# Fitting a minibinder to a RES family NAD+ phosphorylase

How can a small helical protein cover exposed nonpolar side chains while accommodating the charges and backbone groups around them? This site on a RES family NAD+ phosphorylase from Pseudoxanthomonas poses that problem, with prolines, leucines and a tyrosine near an arginine and several acidic residues.

Target sequence: MDTITAFQIDQQDRREDLFTPTCTPARWTSGRCPAVYASCAASTALLEFLVHQELVPSTLCCGRLALRADAITTLDVLPEGWNDWPYRPDVQQLGDDWLVSCQALALRIPSAVAPASFNLLINPRHPAYSECALQFVESFRADTRLRR

Starting binder, 86 residues: GKKDKKTLEMSLKMLEEGDPEDAAIVAFNLKQILRRKGTPLAKKYLKELESPGFKKAMKKILKDEEAQEMVVKKLKKMIKEVLKEE

Structure prediction before any mutation:
């Protein structure tokens, strides 16, 4: 069974909360459904974390979740303005409808923060979620140049 | 730890309040807790959660009421027994 690794990065004192489903507004969800938002690469996850920080913490952690590669779907067509800021309600609604449909474990979506990079919208209510494996959590120091 | 006990208590409430879709979340969380505990009971339940029979039932929970009821019943029992060890 081929697997892929999804990544999340957060401040060190939240390491036990990595990959916990949340009902928090984001680009592809209004937050009315539980979701796990992760990245296909650790570098993407770092950038996604950093864009939300006023101050970058000195110690960070990186979590890895293994999931089946065959359980990931993609969008056929990206909606116009999907990468707008602030987030568009119609893009959030599209993600909410996908979560409610429960058609697959994860939806692979482009990152608005980094070109040629992807995030995963993971549906923790999909039965395949129970087969995901949290691998390990690695602590690391944020490069001092990120702390300007 | 303390956070694990809170997670187990919330999981039990989620199952009792009756959205069967939450069973996948509960099963994932329970497996992580059982791996950390490592007690004989935890090892027994982890083996059961990873069994072909449980996996087959889990795949059916959204469309098979009997599978749903069996999965929810098993998860509730496991959580209650693990909480007794806390």
């Amino acid at each position: 069974m081929d697997t892929i690794t999804a990544f999340q990065i957060d401040q060190q004192d939240r390491r036990e909360d990595l990959f916990t489903p949340t009902c928090t507004p984001a680009r592809w969800t209004s937050g009315r459904c539980p979701a796990v938002y992760a990245s296909c690469a650790a570098s993407t996850a770092l950038l996604e974390f950093l864009v939300h920080q006023e101050l970058v913490p000195s110690t960070l952690c990186c979590g890895r979740l293994a999931l089946r590669a065959d359980a990931i779907t993609t969008l056929d067509v990206l909606p116009e303005g999907w990468n707008d800021w602030p987030y568009r309600p119609d893009v959030q609604q599209l993600g909410d409808d996908w979560l409610v449909s429960c058609q697959a474990l994860a939806l692979r979506i482009p990152s608005a923060v980094a070109p040629a990079s992807f995030n995963l919208l993971i549906n923790p209510r999909h039965p395949a979620y129970s087969e995901c494996a949290l691998q390990f959590v690695e602590s690391f120091r944020a490069d001092t140049r990120l702390r300007r | 730890g303390k956070k694990d006990k809170k997670t187990l208590e919330m999981s039990l409430k989620m199952l009792e309040e009756g959205d069967p879709e939450d069973a996948a979340i509960v099963a994932f969380n329970l497996k992580q807790i059982l791996r950390r505990k490592g007690t004989p009971l935890a090892k027994k339940y982890l083996k059961e959660l990873e069994s072909p029979g449980f996996k087959k039932a889990m795949k059916k929970i959204l469309k098979d009421e009997e599978a749903q009821e069996m999965v929810v019943k098993k998860l509730k029992k496991m959580i209650k027994e693990v909480l007794k060890e806390e």

All structures and binding outcomes here come from computer prediction, not from measurement. Each mutant is made from and compared with the template, meaning the best design so far. Swaps are always in the binder.

## 1. K3→H and F28→D

Q: K3, in helix 1, rests against target E16 and forms a salt bridge with D17. F28, in helix 2, packs against target L65, Y129 and C132. What do K3→H and F28→D do together?

A: The mutant is a far poorer predicted binder, with no reliable placement on the target. A positive charge and an aromatic ring go at once, so their effects cannot be separated here.

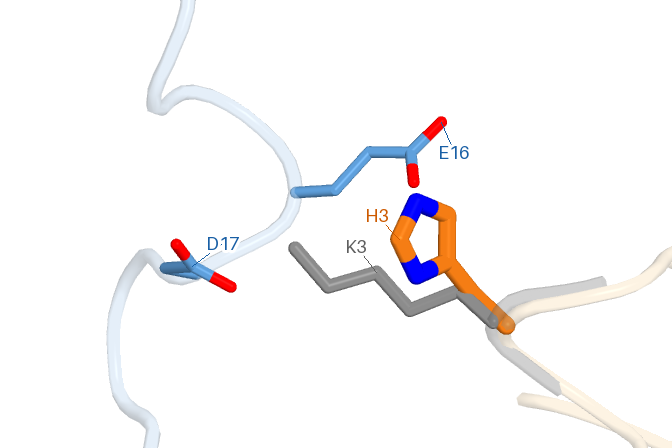
K3→H near target E16 and D17, overlaid on the earlier pose, with the old side chain gray, the new one orange and target residues blue. Dashes in these pictures mark polar contacts in a single prediction; the discussion ignores those that don't recur across predictions.

## 2. F28→D

Q: What if F28→D alone replaces the ring lying against target L65, Y129 and C132?

A: It ranks far worse, and again the complex is uncertain. This swap is damaging by itself, probably because a short, charged aspartate cannot cover a nonpolar patch and is costly to bury.

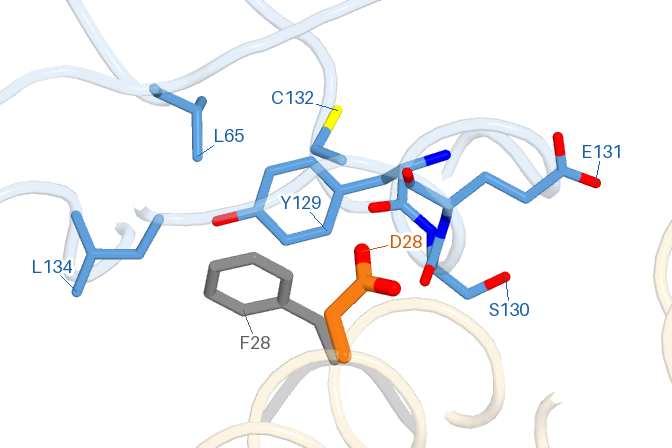
F28→D overlaid on the earlier pose, near target L65, Y129, C132 and L134.

## 3. D19→N

Q: Loop residue D19 only grazes target R125. Does neutralizing it with D19→N matter?

A: Predicted binding is essentially unchanged, and the template stays. Asparagine grazes R125 too, suggesting that this peripheral charge contributes little.

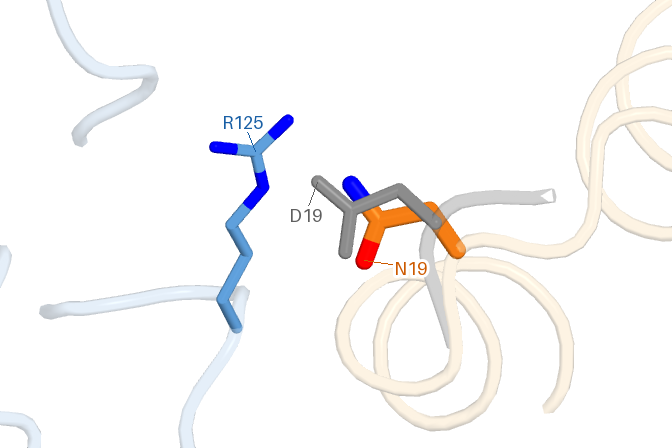
D19→N beside target R125.

## 4. M58→Q

Q: M58, in helix 4, lies against target P127. How does the similarly sized glutamine of M58→Q fare?

A: The swap is predicted to weaken binding greatly, leaving no dependable pose. A polar amide is probably a poor substitute for methionine against the proline's hydrocarbon ring.

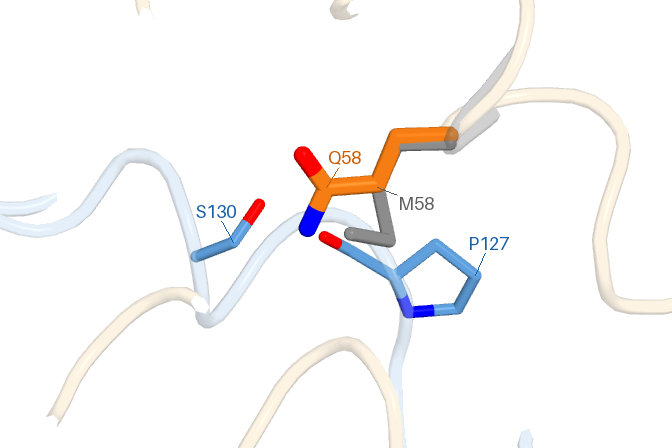
M58→Q overlaid on the earlier pose, near target P127 and S130.

## 5. A24→R

Q: A24, in helix 2, also touches target P127. What follows from A24→R?

A: The mutant ranks worse. The binder adopts a different pose, in which R24 contacts target R15 and E16 and hydrogen-bonds to the backbone of E16 and L18. Arginine likely cannot fit where the methyl group sat.

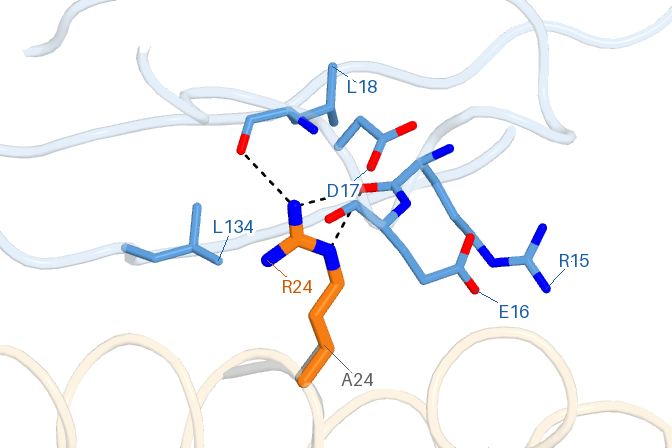
A24→R near target R15, E16 and L18, with the old binder overlaid on the new pose.

## 6. K3→V and Q32→V

Q: K3 meets target E16 and D17, while Q32, in helix 2, brushes target C132 and L134. What comes of K3→V with Q32→V?

A: The predicted effect is strongly negative, and no convincing complex emerges. Valine offers neither a charge nor side-chain hydrogen bonds, and it favors helices less. Either swap could be responsible.

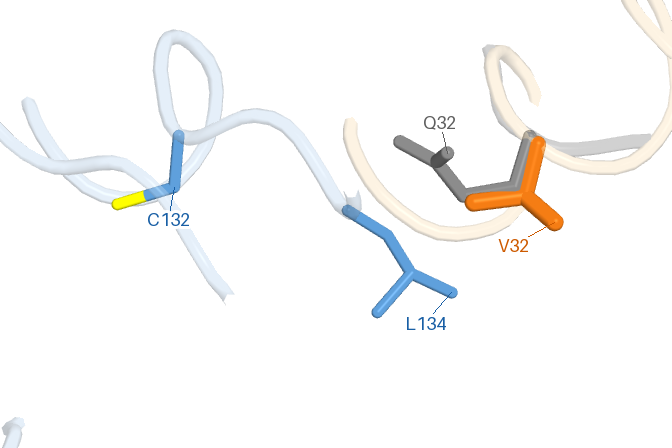
Q32→V overlaid on the earlier pose, near target C132 and L134.

## 7. F28→I and Q32→K

Q: F28 covers target L65, Y129 and C132, with Q32 lightly touching C132 and L134. How does F28→I combined with Q32→K compare?

A: It ranks far worse, without a trustworthy pose. Isoleucine is nonpolar but may lack the ring's reach, although the lysine could also be at fault.

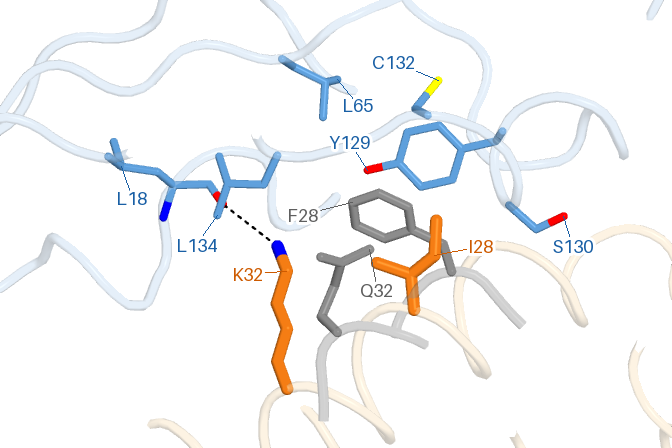
F28→I and Q32→K near target L65, Y129, C132 and L134.

## 8. A23→L

Q: A23, in helix 2, makes no consistent contact with the target. What does A23→L do?

A: The mutant is a better predicted binder and becomes the template. L23 makes no consistent contact either, but binder F28 gains target L134 and binder I61 gains P127. Meanwhile, binder D22 loses its salt bridge to R125, and M58 its packing against P127. Leucine may act indirectly, by adjusting how the binder's helices sit together.

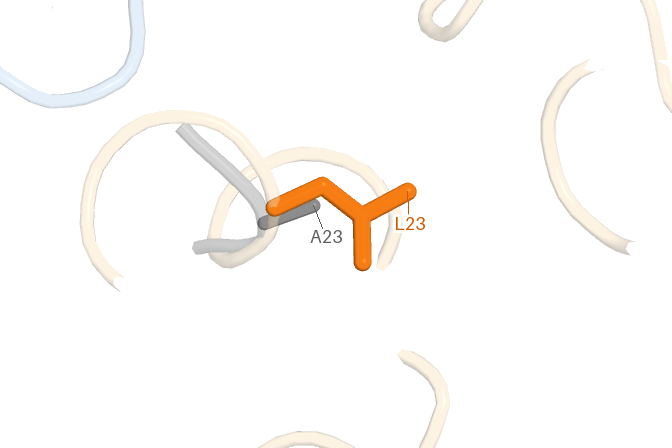
A23→L, with no target residue close enough to be drawn.

## 9. I61→V and V82→L

Q: I61, in helix 4, now touches target P127, whereas V82, in helix 5, has no lasting target contact. What is the effect of I61→V with V82→L?

A: The predicted effect is positive, and both swaps join the template. V61 still meets P127, and L82 remains off the interface. The contacts do not explain the gain, and neither swap can be credited alone.

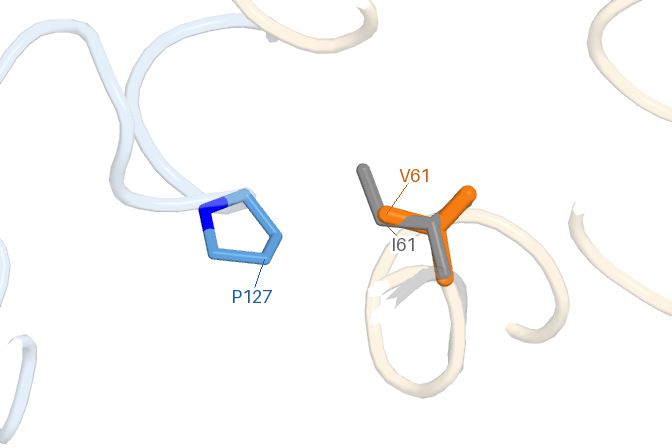
I61→V beside target P127.

## 10. I25→E

Q: I25, in helix 2, sits against target P124. What happens when I25→E puts an acid there?

A: The mutant is a poorer predicted binder. Its pose changes, with E25 lying against target L134 instead. Nonpolar contact with P124 probably helps hold helix 2 in position.

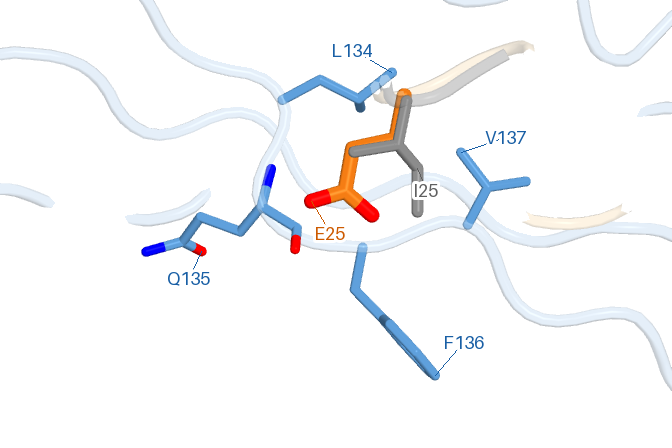
I25→E near target L134, Q135, F136 and V137, with the old binder overlaid on the new pose.

## 11. A24→P

Q: A24 presents its methyl group to target P127. How does the compact ring of A24→P compare?

A: It ranks worse. P24 touches target R125, H126 and P127, but binder V61 loses contact with P127. Proline may distort helix 2 or crowd this spot, so touching more residues need not help.

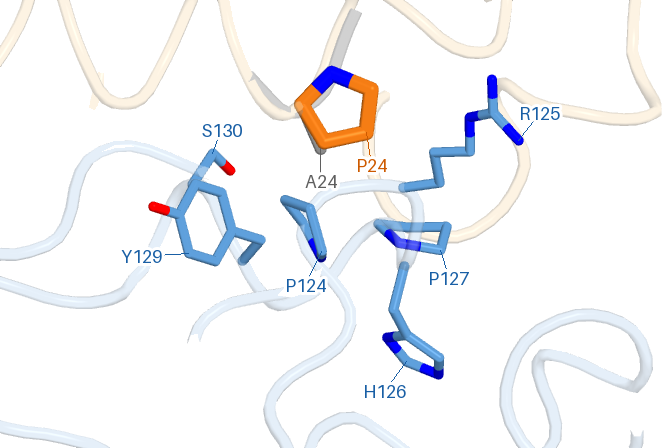
A24→P beside target R125, H126 and P127.

## 12. F28→L

Q: In the template, F28 spans target L65, Y129, C132 and L134. What does F28→L change?

A: This swap is predicted to weaken binding sharply. L28 keeps Y129 and C132 but misses L65 and L134. Binder I25 picks up Y129, while binder Q32 loses a hydrogen bond it had been making to the L134 backbone. The patch seems to need the ring's breadth as well as its nonpolar character.

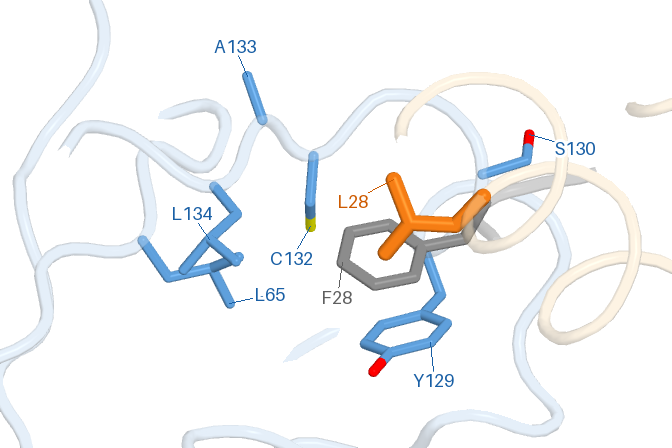
F28→L near target L65, Y129, C132 and L134.

## 13. E21→Q

Q: E21, in helix 2, packs against target R125 and forms a salt bridge with it in the template. What results from E21→Q?

A: The swap is predicted to strengthen binding and is carried forward. Q21 keeps the packing without the salt bridge. The contacts leave the gain unexplained, though an exposed ion pair may not repay the cost of shedding water.

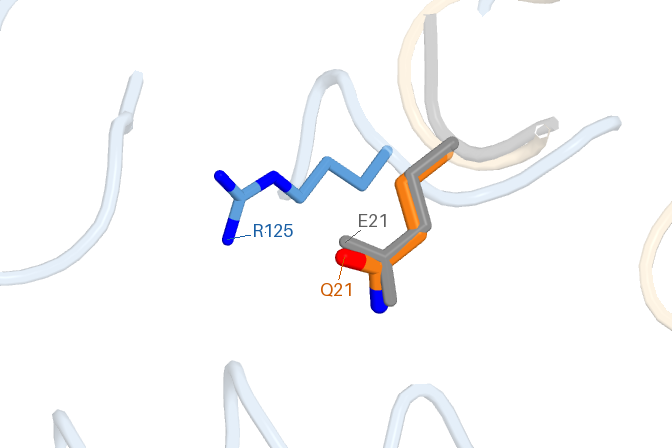
E21→Q beside target R125.

## 14. Q32→K and K59→A

Q: Q32 now hydrogen-bonds to the backbone of target C132 and L134 and packs against L134. K59, in helix 4, skims target P127. How do Q32→K and K59→A fare?

A: The mutant is a much poorer predicted binder. A59 still skims P127. K32 keeps touching L134, but its hydrogen bonds go to target T20 and the backbone of E16 and L18. Binder K3 loses E16, F28 loses L134, and binder D4 approaches the like-charged E16, although M58 gains target S130. Lysine, unable to accept hydrogen bonds as glutamine does, is a plausible but unproven cause.

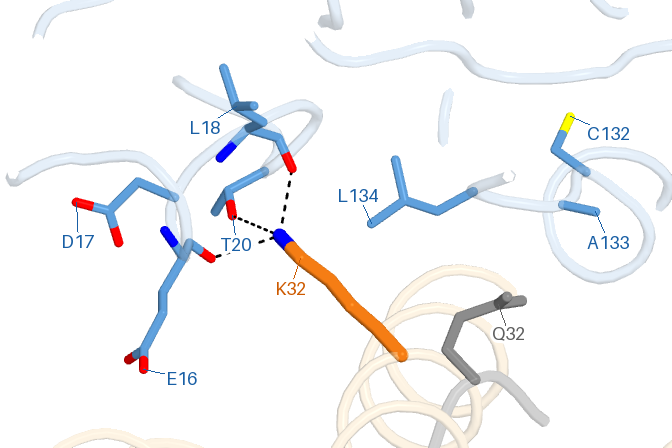
Q32→K near target E16, L18, T20, C132 and L134.

## 15. A24→E and L62→S

Q: A24 and loop residue L62 both lie against target P127. What is the result of A24→E with L62→S?

A: The pair ranks far worse, and the binder cannot be placed with confidence. Both swaps put polar groups beside the proline, which probably suits it poorly, but their shares are unknown.

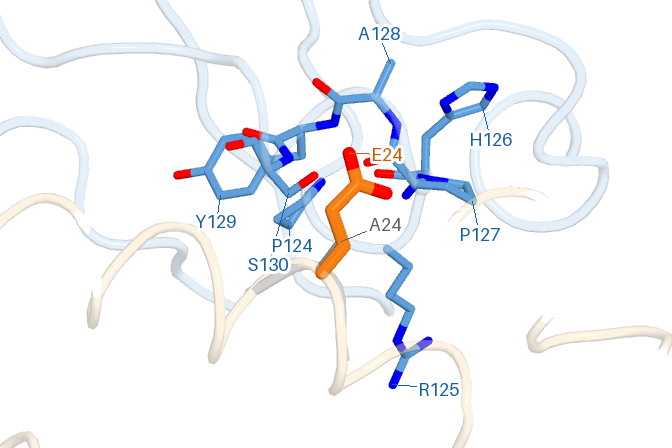
A24→E overlaid on the earlier pose, near target R125, H126 and P127.

## 16. A24→N

Q: What about A24→N, which sets a short, neutral amide where alanine touches target P127?

A: The predicted effect is heavily negative, with no well-defined pose. Together with arginine and proline, this suggests a tight space best filled by a small, helix-friendly residue.

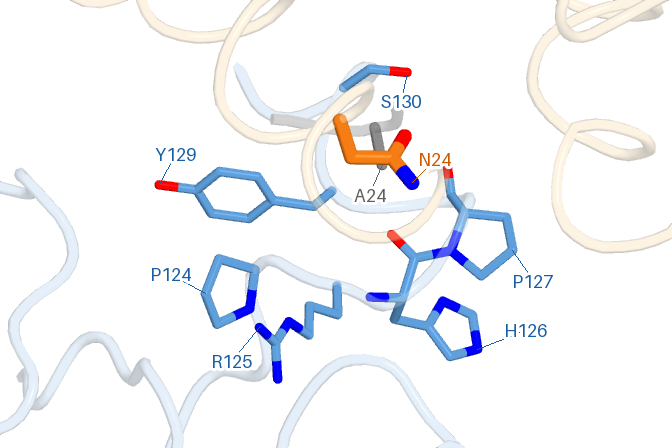
A24→N near target P124, R125, H126 and P127.

## 17. L62→F

Q: L62 rests against target P127. How does the aromatic ring of L62→F do there?

A: The mutant ranks far worse and has no reliable docking position. Phenylalanine is still nonpolar, so its bulk or flat shape is the likely problem.

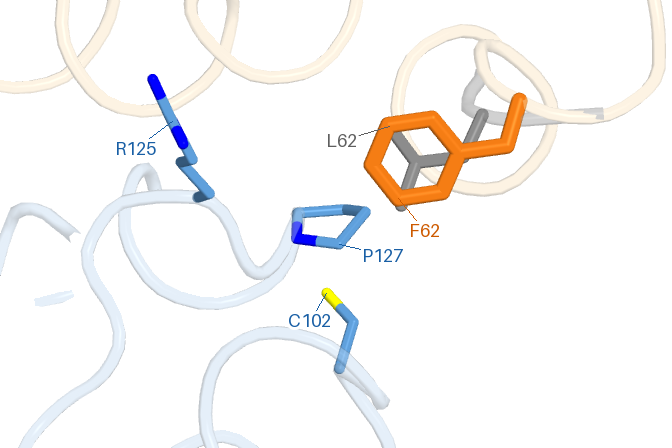
L62→F near target C102, R125 and P127.

## What this target wants

The best design is mutant 13, carrying E21→Q, A23→L, I61→V and V82→L. It is a far better predicted binder than the start, with a confidently modelled interface.

Final sequence: GKKDKKTLEMSLKMLEEGDPQDLAIVAFNLKQILRRKGTPLAKKYLKELESPGFKKAMKKVLKDEEAQEMVVKKLKKMIKELLKEE

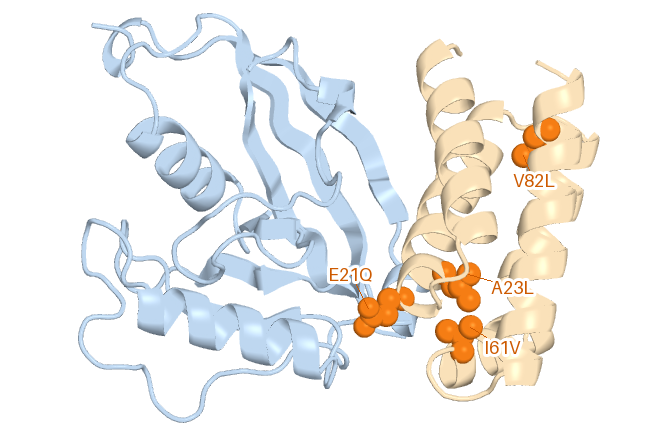
The final complex, with the target pale blue, the binder pale orange and side chains that differ from the start as orange spheres.

The predictions favor closely fitted nonpolar contacts. Binder F28 supplies a broad aromatic ring across target L65, Y129, C132 and L134. Target P127 is best met by a small A24, a flexible M58 (touching it again in the final model) and an aliphatic L62, and target P124 by the nonpolar I25.

Around these, neutral Q21 is preferred to glutamate against target R125. Binder K3 pairs with target D17, K31 hydrogen-bonds to the S130 backbone, and Q32 to the backbone of C132 and L134, though none of these is tested alone. Away from the interface, the predictions favor L23, and L82 in combination with V61.

They disfavor smaller side chains at binder position 28, larger ones at 24, an aromatic ring at 62, and polar or charged groups against the target's prolines.